The target is the (S)-ureidoglycine aminohydrolase cupin domain-containing protein from Stappiaceae.

Target sequence: MANTKEQEMHTKSASPTGTHLKLRFVNDMIDKDQLEPAPIRPAWILEGNPEAKGKQLAGHKFGWGDATHWSCTAGKFQWQYGWDESVMFLEGEVTITDENGNVYVGTPGTFLFFPAGTTAVWEVPTYIRKLAFNQKPVPWYLHYQSRIIERLKGAMPGGLR

Starting nanobody, numbered sequentially along the chain: QVQLVESGGGSVQAGGSLRLSCVASGDTSSLRIFGWFRQAPGKEREGVAALNSNLDNTYYADSVKGRFTVSLDNAKNTVYLQMNSLKPEDTALYYCAAEYLLHGDPFDPNAYLYWGQGTQVTVSA

In silico complex, binder last:
Amino acid sequence: MANTKEQEMHTKSASPTGTHLKLRFVNDMIDKDQLEPAPIRPAWILEGNPEAKGKQLAGHKFGWGDATHWSCTAGKFQWQYGWDESVMFLEGEVTITDENGNVYVGTPGTFLFFPAGTTAVWEVPTYIRKLAFNQKPVPWYLHYQSRIIERLKGAMPGGLR
Amino acid sequence: QVQLVESGGGSVQAGGSLRLSCVASGDTSSLRIFGWFRQAPGKEREGVAALNSNLDNTYYADSVKGRFTVSLDNAKNTVYLQMNSLKPEDTALYYCAAEYLLHGDPFDPNAYLYWGQGTQVTVSA
Repeated sequence: MANTKEQEMHTKSASPTGTHLKLRFVNDMIDKDQLEPAPIRPAWILEGNPEAKGKQLAGHKFGWGDATHWSCTAGKFQWQYGWDESVMFLEGEVTITDENGNVYVGTPGTFLFFPAGTTAVWEVPTYIRKLAFNQKPVPWYLHYQSRIIERLKGAMPGGLR
Repeated sequence: QVQLVESGGGSVQAGGSLRLSCVASGDTSSLRIFGWFRQAPGKEREGVAALNSNLDNTYYADSVKGRFTVSLDNAKNTVYLQMNSLKPEDTALYYCAAEYLLHGDPFDPNAYLYWGQGTQVTVSA
């Protein structure tokens, strides 16, 4: 049982929203016909007129992470990562260049991880579609605080970083 | 192509209530993420409340949790912020923001493409 669920139960009598409405498992289709327009920031577009679409499939109720289905047509753009993002490419192809000039090719079945605080240049020749998982980065001081708390409870620090 | 107009600001004594409204117009059919931000003089703009209508999630800053409620009326393309038990530290210029897809932190101003002009809220002791 997550401690956040416990805290929510303690505040439910004063909470403005119903707590049971968003605690169900998410069961959704990965269907590109259900993607909706999600334009890329114009300042990030380098070449062409890439048209992005997206749909958020699931998210942490405190906004600490999400799962998103996303697609984009031909174009070149720079993406800035505020959070960690894990990506599984589903369809099409993309060439991605990191800040050091390293080049990565995304095709169906390829996995790529983008650390928070980095940027990448995406070049889409025709079309790309992906499933992405975004996670809020844990600052080092919160990381150490959580390990100290677990040691005080007598719990093993189970591979925490 | 999207315009956001806030209203409902004003002056109120501590303990009072106000409801802010944000009317979205233009090409609004794909907007899913709505945020309320505030900025007091000499301070950075901070997120107050946000709503992700695609996931039916709401988010609140710790300083307003339990006092403020964000909601959406799809028929009117209007986002509301109900502010109860107001405190002098809630005094600020309040902004509405909107976006198509949540990319990261709902309280990061850079996550939002469209912004309103702001409405002033003043809470006197």

All structures and effects described here are computed, not measured by experiment.

## Mutant 1: R32Y, L55M, Y100I

In the starting design, our first baseline, Arg32 (CDR1) forms a salt bridge with target Glu36, Leu55 (CDR2) lies against target Gln56, Leu57 and Ala58, and Tyr100 (CDR3) rests on target Ala38 and Pro39. What the three mutations produce is far weaker predicted binding. No reliable pose emerges. Losing the salt bridge may contribute, but the effects cannot be separated.

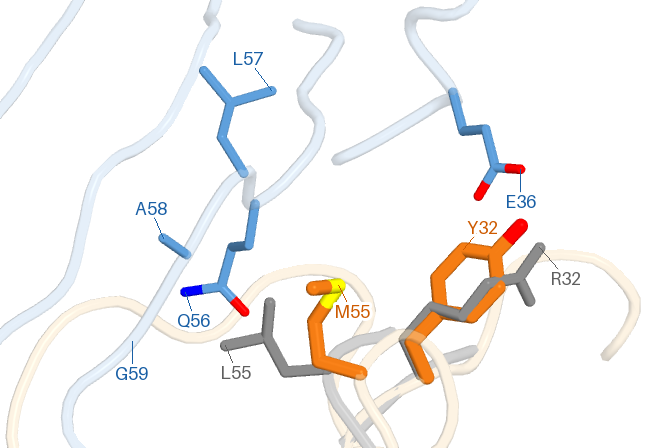
L55M and R32Y overlaid on the baseline pose near target Glu36 and Gln56 to Gly59, with old side chains gray, new ones orange and target residues blue. Throughout, dashed lines are the polar contacts of just the one model drawn; the discussion ignores those that don't recur across predictions.

## Mutant 2: Y100G, L101I, A111F

Within CDR3, Tyr100 covers target Ala38 and Pro39, Leu101 nestles among target Ala38, Gly54, Lys55, Gln56 and Thr68, and Ala111 grazes target Arg41. The computed verdict is binding much weakened relative to the baseline. The nanobody finds no convincing placement. Glycine removes a ring, isoleucine moves a branch and phenylalanine adds bulk, and any of these could be responsible.

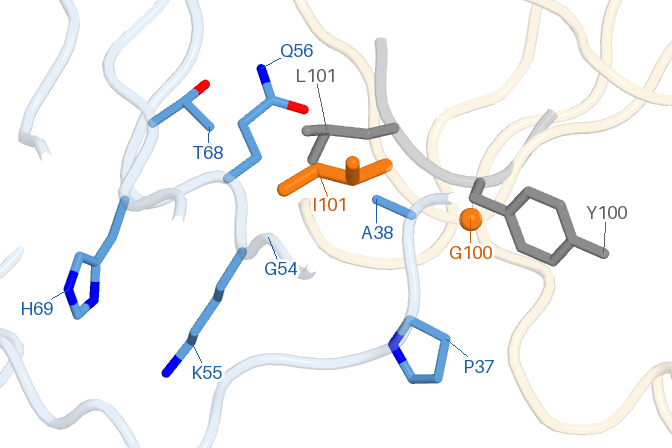
L101I and Y100G with target Pro37, Ala38, Gly54 to Gln56 and Thr68.

## Mutant 3: I33V

Ile33 in CDR1 only brushes target Gln56. With I33V in place, predicted binding is about the same as for the baseline, which is retained. Valine makes no lasting target contact, while binder Leu55 reaches target Gly59 and binder Asn57 hydrogen-bonds to the backbone of target His60. The deleted carbon probably contributes little.

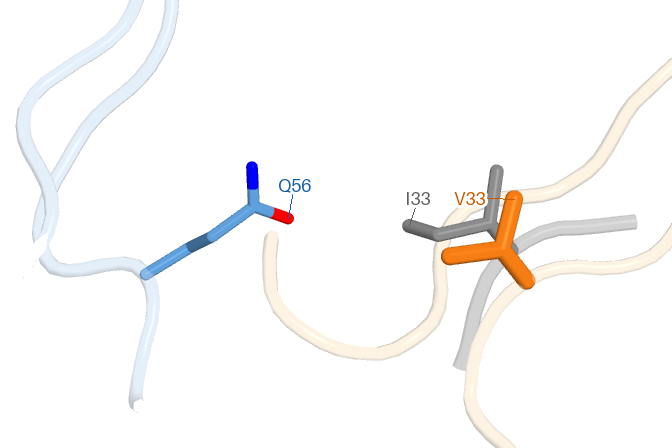
I33V beside target Gln56.

## Mutant 4: S30T, L102P, N110A

Ser30 in CDR1 touches target Pro37. In CDR3, Leu102 and Asn110 make backbone hydrogen bonds to target Gln56 and Arg41, respectively. These mutations yield tighter predicted binding, and all three enter the baseline.

The pose shifts. Thr30 packs against target Glu36 and Pro37 and hydrogen-bonds to the Pro37 backbone. Pro102, lacking an amide hydrogen, trades its bond for packing on Gln56, while Ala110 keeps the backbone bond to Arg41. Binder Asp105 gains a salt bridge with target Lys136, and binder Leu101 leaves Gln56. Threonine's methyl and proline's rigidity may both help, but this mutant cannot apportion credit.

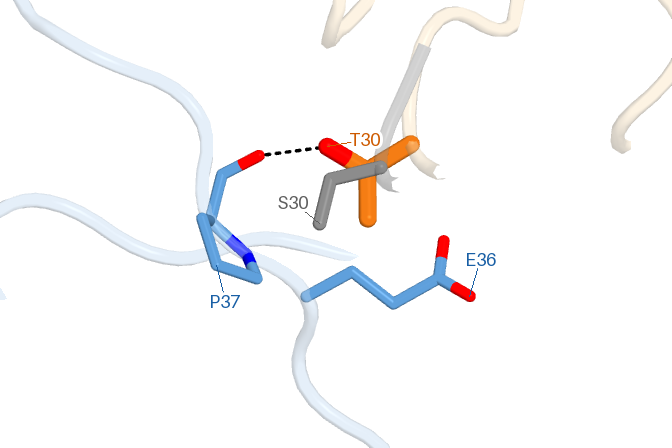
S30T with target Glu36 and Pro37.

## Mutant 5: N54K

Asn54 in CDR2 sits against target Gln56, on a strand, and hydrogen-bonds to its backbone. The prediction for N54K is binding far below the baseline's. No dependable pose is found. Lysine probably cannot reproduce the short amide's bond, and it brings positive charge near target Lys55.

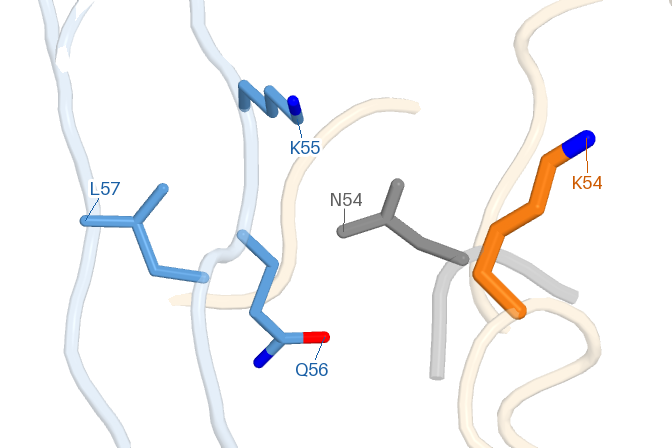
N54K with target Lys55, Gln56 and Leu57.

## Mutant 6: G104E

Gly104 in CDR3 lightly touches target Asp66 and Trp83. With G104E in place, binding is expected to be much weaker than for the baseline. The complex has no trustworthy pose. Glutamate may crowd the tryptophan, repel the aspartate or disturb a turn that needs glycine's flexibility.

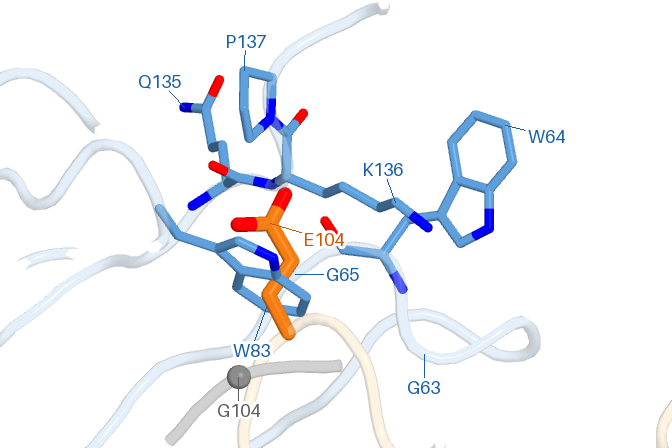
G104E overlaid on the baseline pose near target Trp64, Trp83 and Lys136.

## Mutant 7: L113F

Leu113, late in CDR3, barely reaches target Arg41. What L113F produces is tighter predicted binding, so it joins the baseline. The pose moves, and phenylalanine packs against target Arg41 and Pro42. Its flat ring may suit those side chains better than branched leucine does, though the repositioning could matter as much.

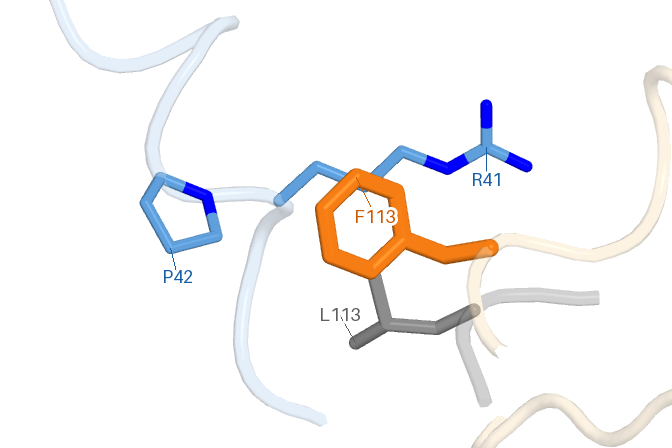
L113F with target Arg41 and Pro42.

## Mutant 8: F113A

Phe113 now leans on target Arg41 and Pro42. For F113A, the calculation calls binding improved over the baseline, and alanine is carried forward.

Ala113 still touches Arg41 but leaves Pro42. Binder Pro102 now meets target Trp83, binder His103 meets target Trp44, and binder Ala111 makes a backbone hydrogen bond to Arg41. The ring is evidently dispensable, and a small residue may let the whole loop settle. Size alone is not the explanation, since phenylalanine outperformed leucine.

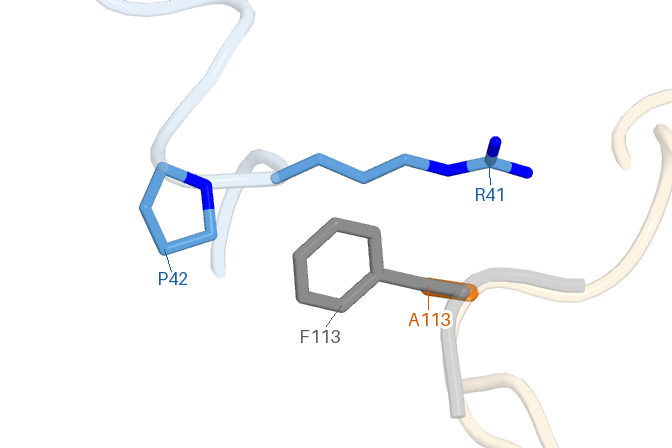
F113A with target Arg41 and Pro42.

## Mutant 9: T30M

Thr30 contacts target Glu36 and Pro37 and hydrogen-bonds to the latter's backbone. With T30M in place, modelled binding is far weaker, and the baseline stands. Methionine preserves the packing but has no hydroxyl, and the bond disappears. Binder Pro102 and His103 lose target Trp83 and Trp44, although binder Asp105 picks up Trp83. The hydroxyl may help hold the wider interface in position.

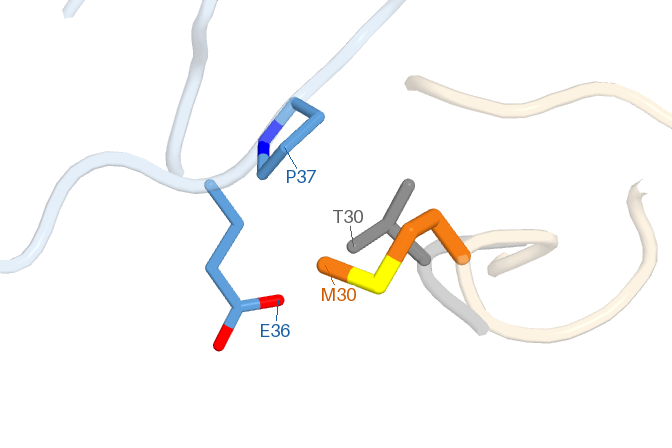
T30M with target Glu36 and Pro37.

## Mutant 10: A111E

Ala111 bonds through its backbone to target Arg41. A111E gives much weaker predicted binding and is discarded. Despite the opposite charges, glutamate only skims Arg41, and the bond is gone. Binder Asp105 again takes over target Trp83 from Pro102, and binder His103 loses target Trp44. The larger side chain probably hinders the backbone's approach.

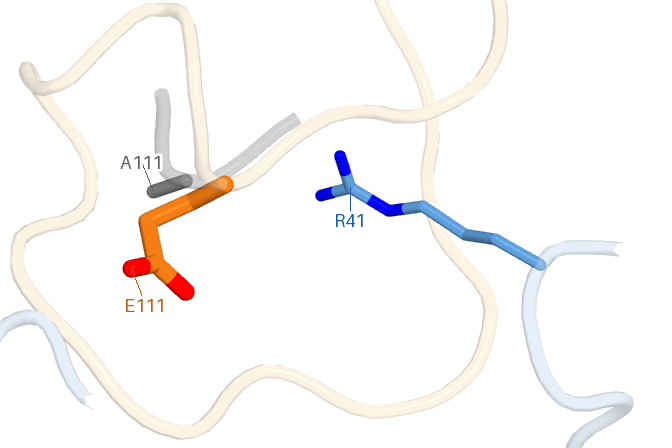
A111E beside target Arg41.

## Mutant 11: I33Y, D56H, Y112H

Binder Ile33 and Tyr112 have only glancing contact with target Gln56 and Arg41, respectively, and Asp56 in CDR2 has no steady partner. The computed result is binding greatly weakened relative to the baseline. None of the new residues engages the target firmly. The pose shifts, pulling binder Pro102 off target Trp83 and binder His103 off target Trp44 and Trp79. One or more of the original residues may support the loops' shape.

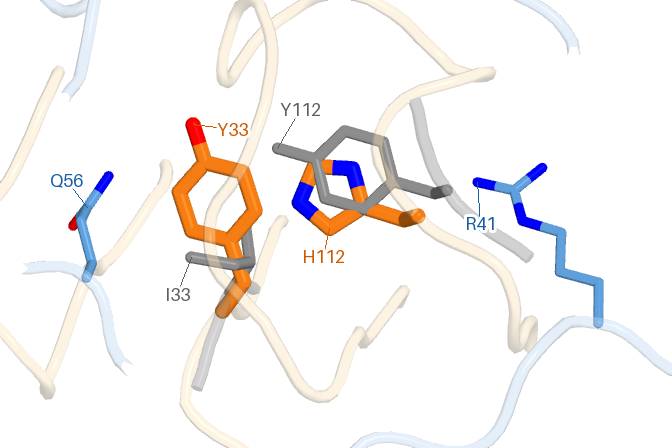
Y112H and I33Y with target Arg41 and Gln56.

## Mutant 12: T30S, E99D, A113L

Thr30 holds target Glu36 and Pro37, while in CDR3 Glu99 forms a salt bridge with target Arg41 and Ala113 rests against it. With these mutations in place, predicted binding is far weaker than for the baseline.

In the shifted pose, Ser30 keeps only its packing on Pro37, Leu113 hardly touches Arg41, and Asp99 loses the bridge, perhaps because it is too short. Binder Pro102 gains a backbone hydrogen bond to target Gln56, but the contacts that arrived with F113A vanish. No single mutation can be blamed from this result.

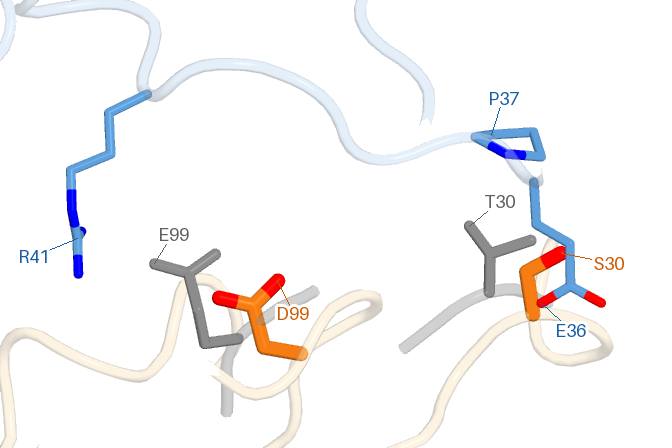
T30S and E99D with target Glu36, Pro37 and Arg41.

## Mutant 13: N57Q

Asn57 in CDR2 skims target His60 and Lys61. What N57Q produces is essentially unaltered predicted binding, so asparagine stays. Glutamine brushes the same residues and target Gly59. This peripheral position seems to have room for a longer amide but little use for it.

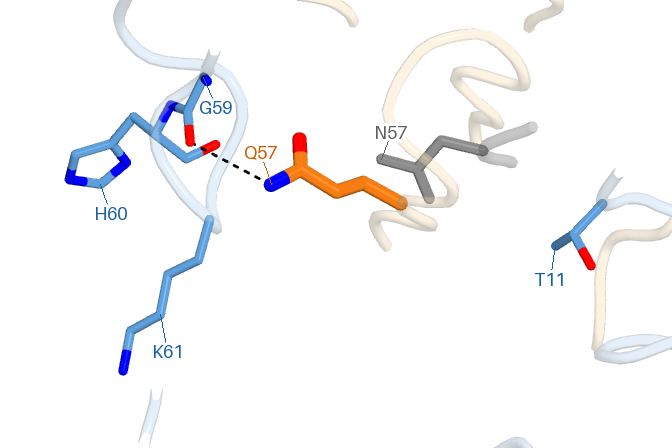
N57Q with target Gly59, His60 and Lys61.

## Mutant 14: Y100N

Tyr100 lies across Ala38 and Pro39 in a target loop. Binding with Y100N is predicted to weaken relative to the baseline, which remains unchanged.

Asparagine keeps that packing and hydrogen-bonds to the Pro39 backbone, but the pose moves. Binder Thr30 reaches Pro39 while losing target Glu36 and its bond to target Pro37. Binder His103 gains a hydrogen bond to target Arg41, and binder Pro102 leaves target Trp83. The new bonds apparently do not repay the lost ring and displaced contacts.

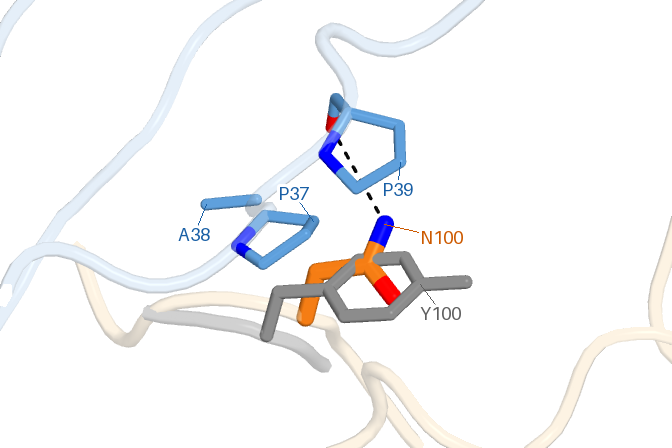
Y100N with target Pro37, Ala38 and Pro39.

## Mutant 15: A113K

Ala113 sits against target Arg41. With A113K in place, expected binding is far weaker than for the baseline. No credible pose results. A long, positive side chain beside arginine plausibly causes both repulsion and crowding.

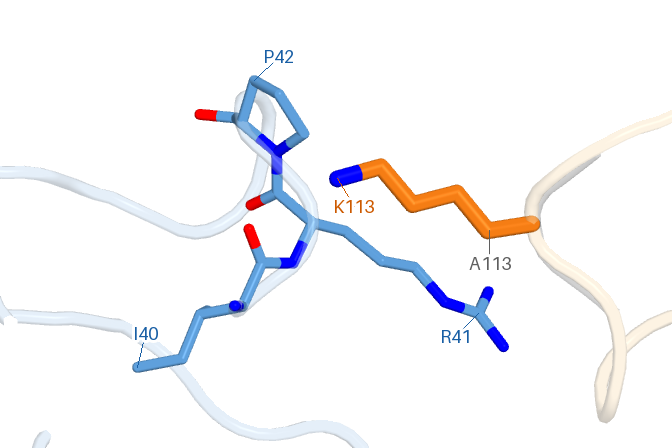
A113K overlaid on the baseline pose near target Ile40, Arg41 and Pro42.

## Mutant 16: N54D, Y100V, A111K

Asn54 bonds to the backbone of target Gln56, Tyr100 covers target Ala38 and Pro39, and Ala111 bonds to target Arg41. Together the mutations give much weaker predicted binding and are dropped. The pose is unresolved. Aspartate lacks the amide donor, valine lacks the ring and lysine may repel Arg41, but their shares are unknown.

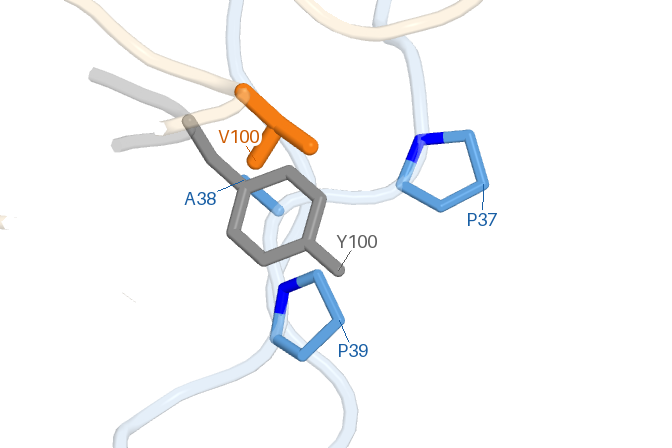
Y100V with target Pro37, Ala38 and Pro39.

## Mutant 17: T30S

Thr30 offers both packing and a hydroxyl to the target's Glu36 and Pro37 stretch. For T30S alone, the prediction is binding far below the baseline's. Serine retains Pro37 and the hydrogen bond but loses Glu36. The pose shifts, separating binder Pro102 from target Trp83 and breaking binder Ala111's bond to target Arg41. Taken with T30M, this suggests that threonine's methyl and hydroxyl both matter.

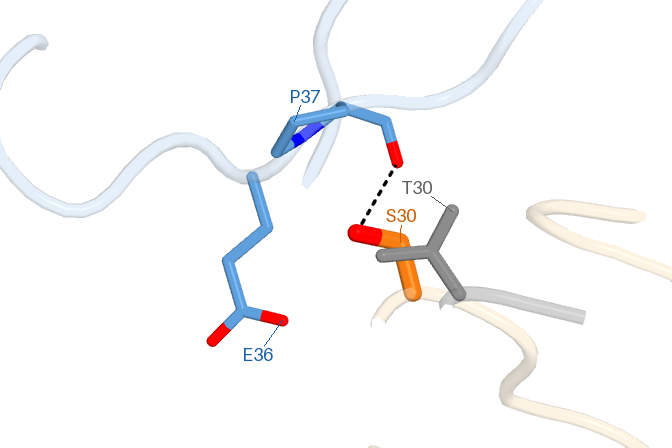
T30S with target Glu36 and Pro37.

## Mutant 18: Y100W

Tyr100 spans target Ala38 and Pro39. With Y100W in place, computed binding is much weaker, so tyrosine stays. Tryptophan keeps only Pro39. Binder Pro102, His103 and Ala113 lose target Trp83, Trp44 and Arg41, respectively, while binder Asp105 gains Trp83. Since smaller asparagine also falls short, the site probably favors tyrosine's particular shape.

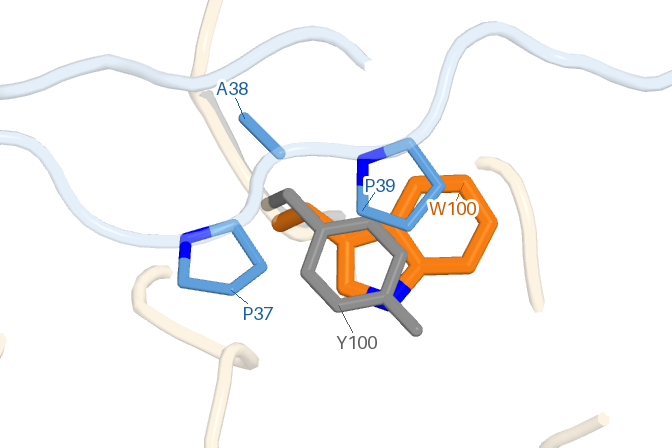
Y100W with target Pro37, Ala38 and Pro39.

## The final design

The best design is mutant 8, which differs from the start by S30T, L102P, N110A and L113A. Its predicted binding is far stronger than the starting nanobody's, with moderate confidence in the modelled interface.

Final sequence: QVQLVESGGGSVQAGGSLRLSCVASGDTSTLRIFGWFRQAPGKEREGVAALNSNLDNTYYADSVKGRFTVSLDNAKNTVYLQMNSLKPEDTALYYCAAEYLPHGDPFDPAAYAYWGQGTQVTVSA

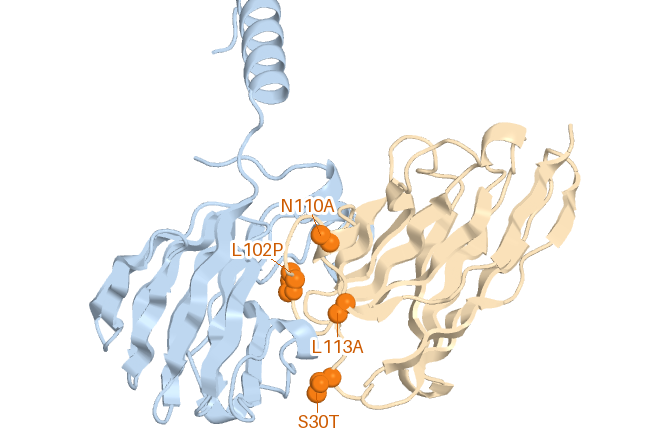
The final complex, with the target pale blue, the binder pale orange and side chains that differ from the start as orange spheres.

## What this target wants

Along the target's Glu36 to Pro39 loop, the predictions favor binder Thr30, with both methyl and hydroxyl, and the ring of Tyr100. Binder Arg32 supplies a salt bridge there. At target Gln56, the model uses the short amides of binder Asn52 and Asn54, flanked by hydrophobic Leu55 and Leu101.

Around target Arg41, the predictions favor small residues: binder Ala110 and Ala111 bond through their backbones, Ala113 packs close, and Glu99 provides the opposite charge. Binder Pro102 and His103 meet target Trp83, Trp44 and Trp79, with glycine preferred at 104 and Asp105 pairing with target Lys136. Several of these residues are never varied alone, so their roles rest on the modelled contacts.

The predictions argue against lysine at binder positions 54 and 113, glutamate at 104 and 111, and the tested replacements for Thr30 and Tyr100. Conservative changes at 33 and 57 appear neutral. Above all, they favor keeping CDR3 seated against the target's tryptophans and Arg41, contacts that a mutation some distance away can disturb.